Biochemist: This mostly helical site on a DUF86 domain-containing protein from unclassified Betaproteobacteria mixes hydrophobic side chains with charges of both signs. How can a nanobody cover it without burying a charge unpaired?

The target is: MVDRDVVLRKSEAIEHHTSRLRDKMPVQAAALEANESLLNDVCFDLLQAVQACIDLAVHACTHEALGVPSSPSTAFALLANHGVIEAPLADRLSRAAGLRNIIVHRYTDLAASKLADAINAGLTDLDDFAAALRARAGTRHAQ

The starting nanobody, numbered sequentially rather than by an antibody scheme, is: QVQLQESGGGLVQPGGSLRLSCAASGTFSGFLSAGWYRQAPGKERELVASISFSDKIKYAESVEGRFTISRDNVKNTLYLQMNSLKPEDTAMYYCRDYLINSWGQGTQVTVSS

Predicted starting complex, target first:
């Protein structure tokens, strides 16, 4: 069973960082290219939000005995295979985890336009995931 | 360093099908924004198909309805399903990952009777 305190803490982390990103939206590629401080802030908040989603997904897989994920992508896929989230959402979250990995390994070489597109299109998915896991923790622990 | 490698090319008759694959070495490429290009002898390299982070897909007019781009984020693999192949599709095919700005080495597709 998911730990309610872990779910709440990770959900709050997701929402904190997505809120900071929303305050900067719409993110313009030209602004990221021209302002390294903005790029760093955007990348930091994105990394933190996505990592919290990954941590929450792994926690849910482990504590609900859905399988042992070998990667963030397999964690989201396991959740979808067991009906915790919709398959299209799991696919988009897996791409977000991939983006986080690229940022960690190739921070200075990122294509700003592709990063801006990903952020402007994808923030809702992170919040939707947090909401789904928060709802699951409330339902299961209310019993 | 990330290396991209295409496979699945070959010789095929007109009307036939091929499925190209592009695999990445290392752990950080997922083809999150990626595309397929081709270059026929004596011609410039041209976009065949692309897929964005948000699943927006574009095709060259000459291949629309016949080719399908897709990806598998778990396997870090990009695909191009090519159906109803024509001699005009004969070219070297290259994959590209836009986020890390890397190209594959190419795979030859030859369509001839």
């Amino acid at each position: 069973m998911v730990d309610r305190d872990v779910v709440l803490r990770k959900s709050e982390a997701i929402e904190h960082h997505t809120s900071r990103l929303r305050d900067k939206m719409p993110v313009q590629a030209a602004a990221l290219e021209a302002n390294e401080s903005l790029l760093n802030d955007v990348c930091f908040d994105l990394l933190q939000a996505v990592q919290a989603c990954i941590d929450l997904a792994v926690h849910a897989c482990t504590h609900e005995a859905l399988g042992v994920p070998s990667s963030p992508s397999t964690a989201f896929a396991l959740l979808a295979n067991h009906g915790v989230i919709e398959a299209p959402l799991a696919d988009r979250l897996s791409r977000a985890a991939g983006l986080r990995n690229i940022i960690v390994h190739r921070y200075t070489d990122l294509a700003a336009s592709k990063l801006a597109d990903a952020i402007n299109a994808g923030l809702t998915d992170l919040d939707d995931f947090a909401a789904a896991l928060r709802a699951r923790a409330g339902t299961r622990h209310a019993q | 360093q990330v290396q991209l490698q295409e496979s699945g090319g070959g010789l095929v008759q007109p009307g036939g099908s091929l499925r190209l694959s592009c695999a990445a070495s290392g752990t950080f490429s997922g083809f999150l924004s990626a595309g397929w290009y081709r270059q026929a002898p004596g011609k410039e390299r041209e976009l065949v198909a692309s897929i964005s982070f948000s699943d927006k897909i574009k095709y060259a007019e000459s291949v629309e309805g016949r080719f399908t781009i897709s990806r598998d984020n778990v396997k870090n693999t990009l695909y191009l399903q090519m159906n109803s192949l024509k001699p005009e599709d004969t070219a070297m095919y290259y994959c590209r990952d836009y986020l890390i700005n890397s190209w594959g080495q190419g795979t030859q597709v030859t369509v001839s009777s």

Structural biologist: The structures and binding effects are all computed, so treat them as plausible guesses rather than measurements. Each trial is compared with the current lead, initially the starting nanobody.

Biochemist: The first trial combines F28E, D55W and L99A. What happens?

Structural biologist: Binder F28 touches target H105 and R106, D55 forms a salt bridge with target R95, and binder L99 meets target I102 and K114. The combination is disfavored by the calculation. No reliable pose emerges, though losing the bridge may contribute.

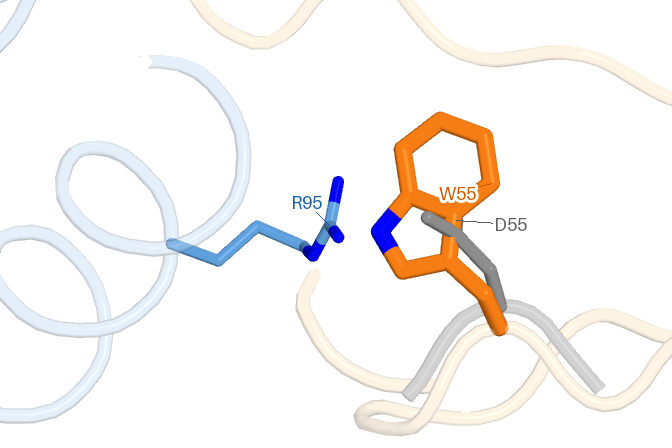
D55W overlaid on the earlier pose near target R95, with the old side chain gray, the new orange and target residues blue. Only one of the repeated predictions is pictured each time, with dashes for its possible hydrogen bonds; the text goes by what most predictions agree on, which may be fewer bonds.

Biochemist: What about S33Y, D55Y and Y98E?

Structural biologist: S33 grazes target K114, Y98 rests against that lysine, and D55 pairs with target R95. These replacements are predicted to diminish binding. The placement is uncertain, and none can be blamed individually.

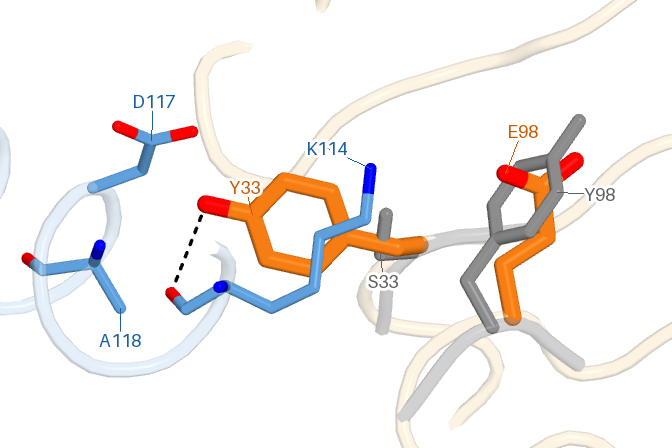
S33Y and Y98E near target K114, D117 and A118.

Biochemist: And S33W, F53I and I100E?

Structural biologist: S33 skims target K114, and I100 touches target I102. F53, in CDR2, lies against target R95, L99 and A118, with a backbone hydrogen bond to R95. The set is predicted to be damaging. Without a dependable pose, the cause stays open.

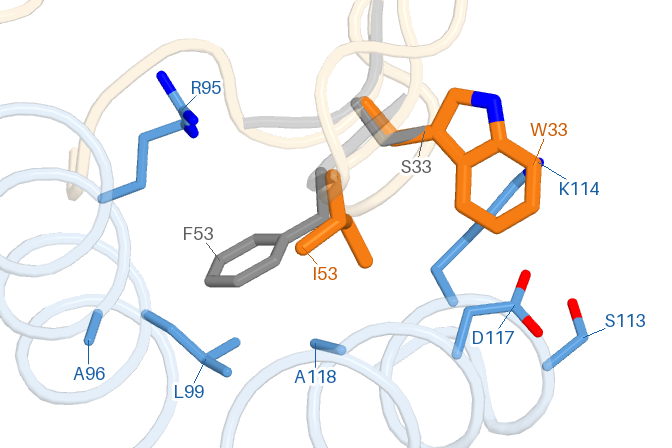
F53I and S33W overlaid on the earlier pose near target R95, L99 and K114.

Biochemist: How do F28E and L99E fare?

Structural biologist: F28 contacts target H105 and R106, and binder L99 contacts target I102 and K114. The pair is predicted to boost binding and becomes the current lead. E99 keeps the I102 contact and forms a salt bridge with K114, while E28 only brushes the target. Binder S54 gains hydrogen bonds to target D117, though Y98 leaves K114 and binder D72 nears the like-charged target D91. The new charge pair plausibly helps, but neither replacement is isolated.

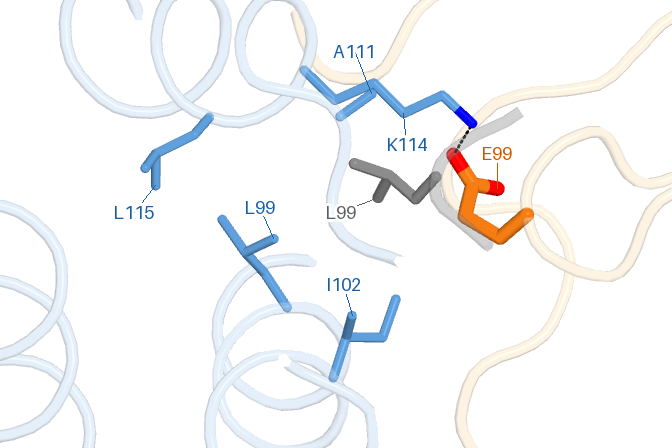
L99E near target I102 and K114.

Biochemist: From there, F53E and E99N?

Structural biologist: F53 covers the patch around target L99, and E99 pairs with target K114. This is strongly disfavored by the calculation. No pose is trustworthy, but putting charge on a hydrophobic patch while removing a salt bridge is probably costly.

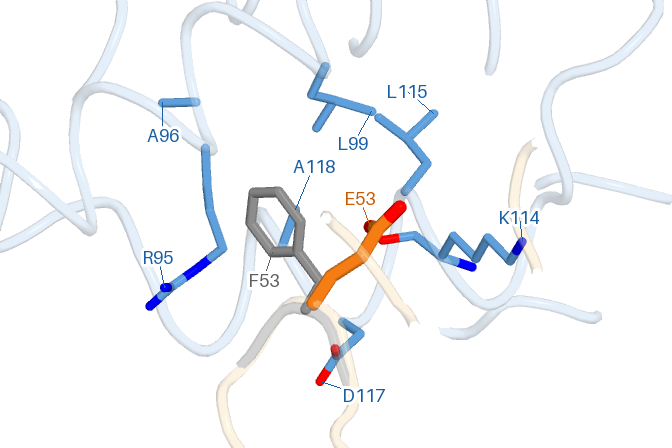
F53E overlaid on the earlier pose near target R95, L99 and A118.

Biochemist: What of L32V, S33F and S54G?

Structural biologist: L32 touches target R95, G98 and I102, S33 hardly reaches target K114, and S54 hydrogen-bonds to target D117. The trio is predicted to boost binding greatly and becomes the current lead. V32 adds target L99, F33 spans target L99, I102 and K114, and G54 keeps a backbone bond to D117. Binder S52 also bonds to D117, although E99 loses its salt bridge. Fuller hydrophobic coverage may explain the gain, which belongs to the three jointly.

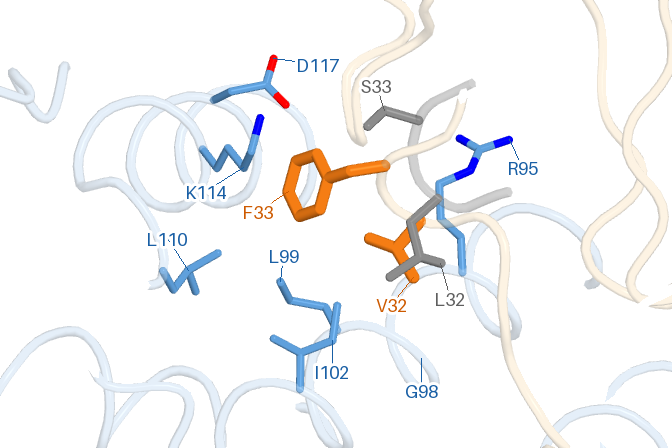
L32V and S33F near target G98, L99, I102 and K114.

Biochemist: And Y98E alone?

Structural biologist: Y98, in CDR3, now lies against target I102, L110 and K114 and hydrogen-bonds to the backbone of target D109. The replacement is predicted to be advantageous and joins the current lead. E98 trades those contacts for a salt bridge with K114, and binder E99 regains its own. Charge pairing here seems worth more than the ring's packing.

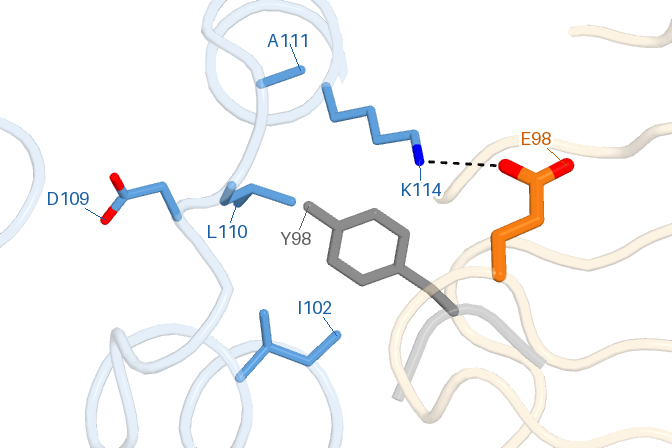
Y98E near target I102, D109, L110 and K114.

Biochemist: What do S29A and F53L do?

Structural biologist: S29 hydrogen-bonds to target N101. F53 nestles among target R95, A96, L99, A118 and G122, with backbone bonds to R95 and D117. The pair is predicted to diminish binding sharply. A29 loses the hydrogen bond, L53 no longer reaches A96 or G122, and binder positions 52 to 54 release D117. Either replacement could be responsible.

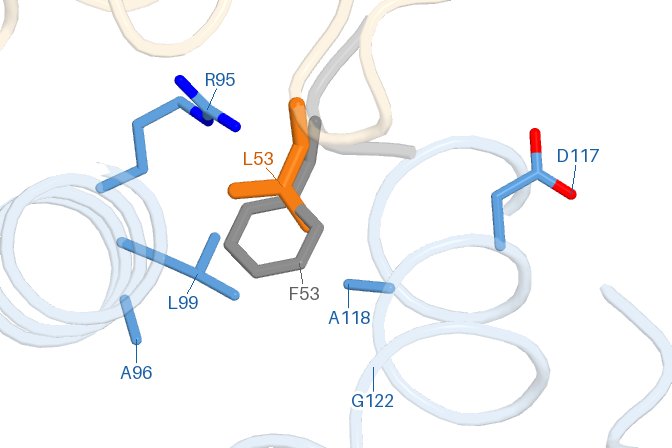
F53L near target A96, L99, A118 and G122.

Biochemist: How about G54R?

Structural biologist: G54 makes a backbone hydrogen bond to target D117. Arginine is predicted to be very damaging. It leans on target D117 and A121, but the pose shifts and the hydrogen bonds from binder positions 52 to 54 to D117 disappear. Its bulk apparently outweighs any attraction to the aspartate.

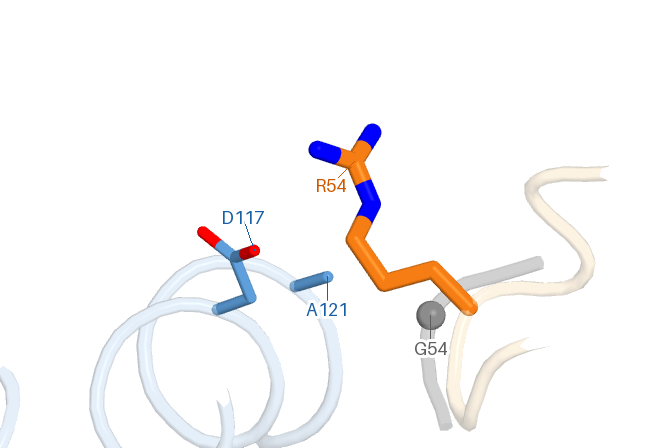
G54R near target D117 and A121.

Biochemist: And S52R with D55E?

Structural biologist: S52 bonds to target D117, and D55 pairs with target R95. The combination is heavily disfavored by the calculation. There is no credible pose, but longer side chains may fit poorly even when their charges suit.

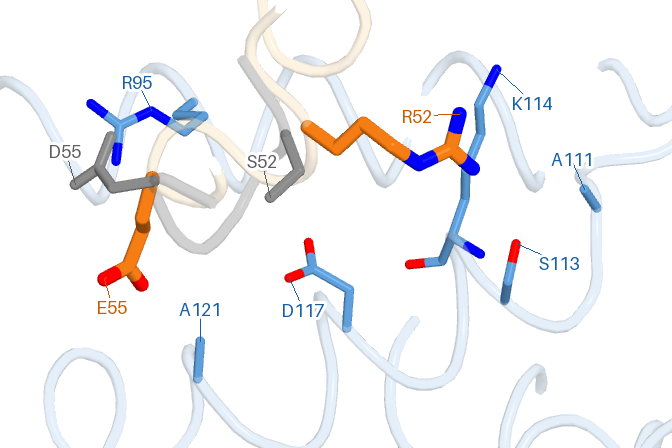
D55E and S52R overlaid on the earlier pose near target R95 and D117.

Biochemist: What does F53A do by itself?

Structural biologist: The ring occupies the surface between target R95, L99 and A118. Removing it is predicted to diminish binding severely. The complex cannot be placed reliably, but this lone replacement suggests the ring is an anchor.

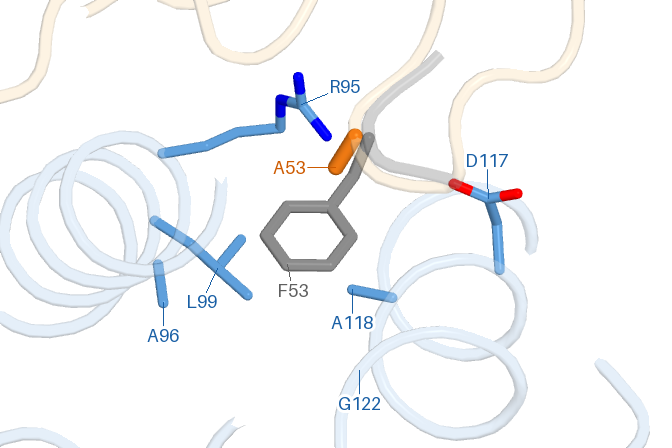
F53A overlaid on the earlier pose near target R95, L99 and A118.

Biochemist: And F33D?

Structural biologist: F33, in CDR1, rests on target L99 and K114. Aspartate is predicted to be highly damaging. No clear pose results; presumably this spot needs hydrophobic cover despite the nearby lysine.

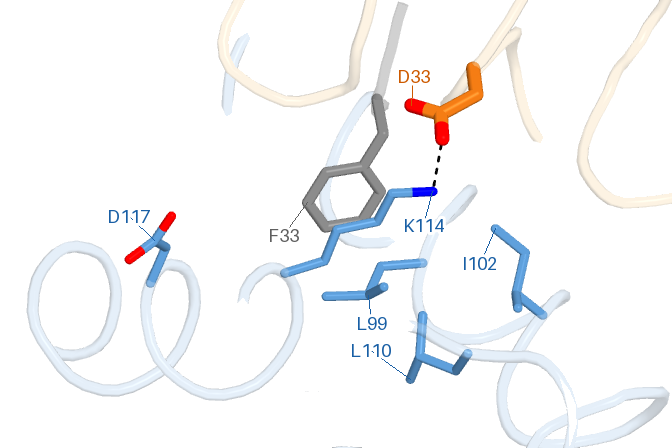
F33D near target L99, K114 and D117.

Biochemist: What about V32L with F33N?

Structural biologist: V32 touches target R95, G98, L99 and I102, and F33 covers target L99 and K114. The pair is strongly disfavored by the calculation. L32 loses I102, N33 retains only K114, and binder F53 slips off target G122. Thinner hydrophobic contact is the likely cost.

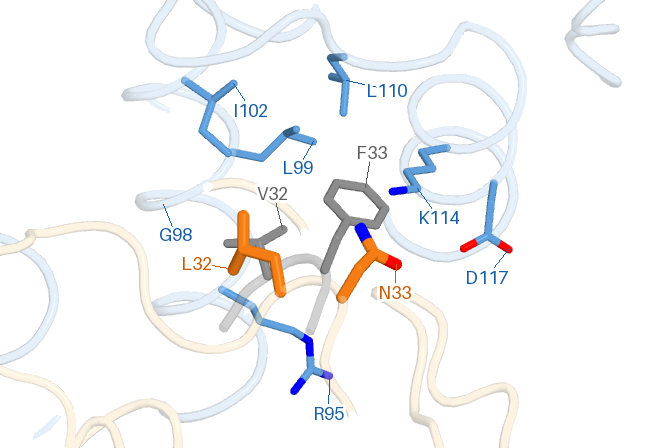
V32L and F33N near target L99, I102 and K114.

Biochemist: And V32W?

Structural biologist: V32 sits against the target helix around G98. Tryptophan is predicted to diminish binding greatly. The geometry is unresolved, but so large a ring probably lacks room.

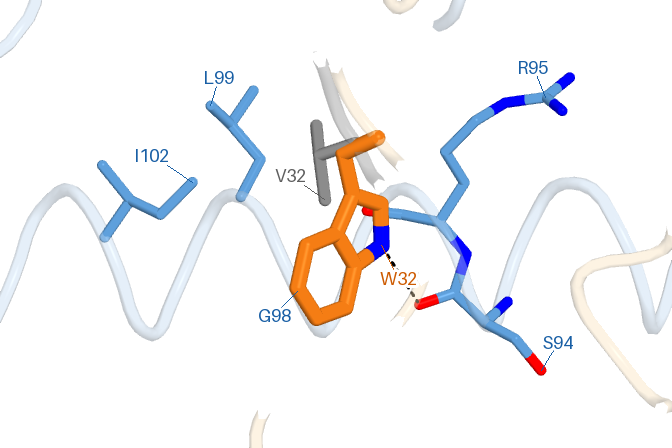
V32W near target R95, G98 and I102.

Biochemist: How do E28Q, F33Y and D55L fare?

Structural biologist: E28 touches target S71, F33 meets target L99 and K114, and D55 pairs with target R95. Together they are predicted to be very damaging. Leucine cannot keep the salt bridge, but with no firm pose its share is unclear.

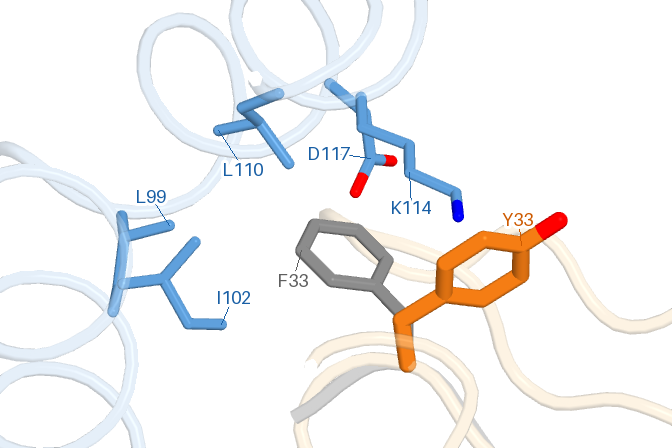
F33Y overlaid on the earlier pose near target L99 and K114.

Biochemist: What of V32L, F53S and G54N?

Structural biologist: V32 and F53 both contact target R95 and L99, while G54 bonds to target D117. This trial is sharply disfavored by the calculation. No convincing arrangement emerges, though losing the ring would fit the F53A result.

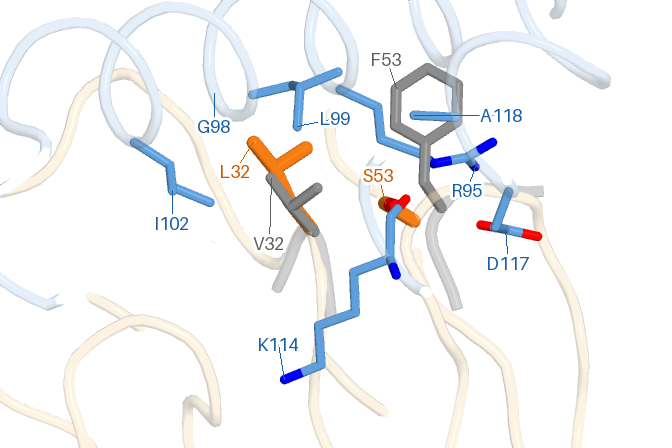
F53S and V32L overlaid on the earlier pose near target R95, L99 and A118.

Biochemist: And F33E with F53H?

Structural biologist: Both phenylalanines press against target L99. Replacing them is predicted to be severely damaging. The pose is uncertain, but more polar side chains presumably suit that leucine poorly.

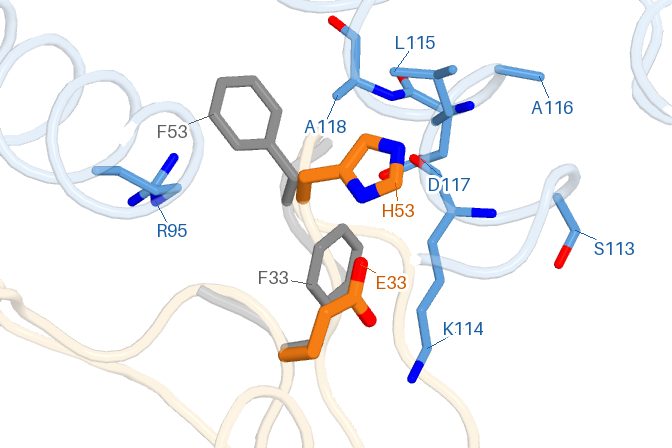
F53H and F33E overlaid on the earlier pose near target R95, K114 and A118.

Biochemist: What about F33Y with D55N?

Structural biologist: F33 lies on target L99 and K114, and D55 bridges to target R95. The pair is predicted to diminish binding. Y33 keeps K114 and hydrogen-bonds to its backbone but leaves L99, while N55 scarcely reaches R95. The new bond seems not to repay those losses.

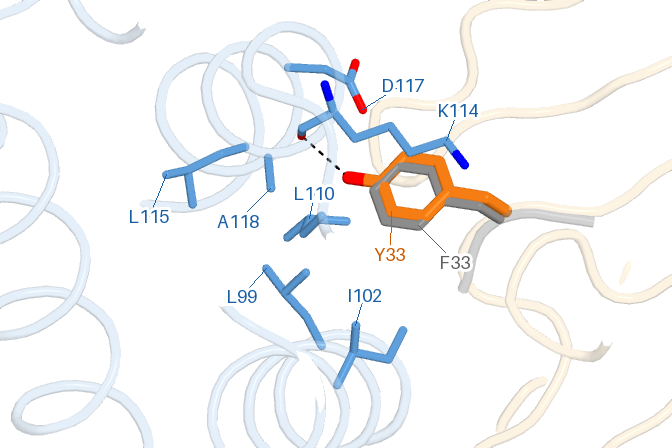
F33Y near target L99, K114 and D117.

Biochemist: Which design comes out best overall?

Structural biologist: The one carrying F28E, L32V, S33F, S54G, Y98E and L99E. It is strongly favored by the calculation over the start, and its interface is modelled with confidence.

Its sequence is: QVQLQESGGGLVQPGGSLRLSCAASGTESGFVFAGWYRQAPGKERELVASISFGDKIKYAESVEGRFTISRDNVKNTLYLQMNSLKPEDTAMYYCRDEEINSWGQGTQVTVSS

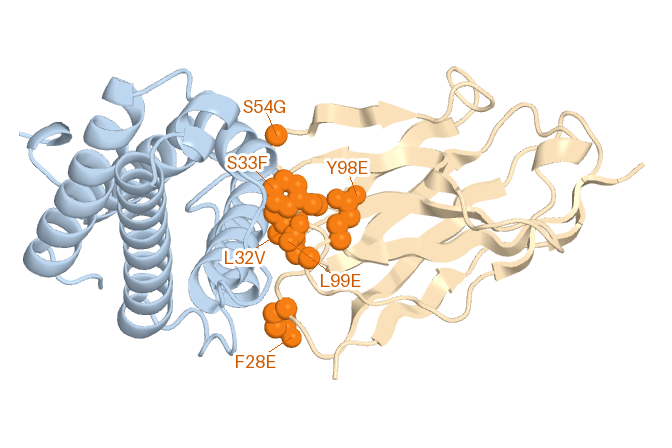
The whole final complex, target pale blue and binder pale orange, with side chains that differ from the start as orange spheres.

Biochemist: So what does this target want from a binder?

Structural biologist: The predictions favor a hydrophobic center over target L99, with phenylalanines at binder positions 33 and 53 and a compact valine at 32. Beside it, they favor small residues, S52 and G54, that let CDR2 hydrogen-bond to target D117. Acidic side chains suit the rim, with D55 meeting target R95, and E98 and E99 meeting target K114. Binder S29 bonds to target N101, and framework N73, never varied, bonds to target D91 and R95.

The evidence is clearest at binder positions 32, 33, 53, 54 and 98, each changed on its own. The predictions argue against great bulk at 32 or 54, against giving up either phenylalanine for a small or polar residue and, less directly, against removing the charge at 55.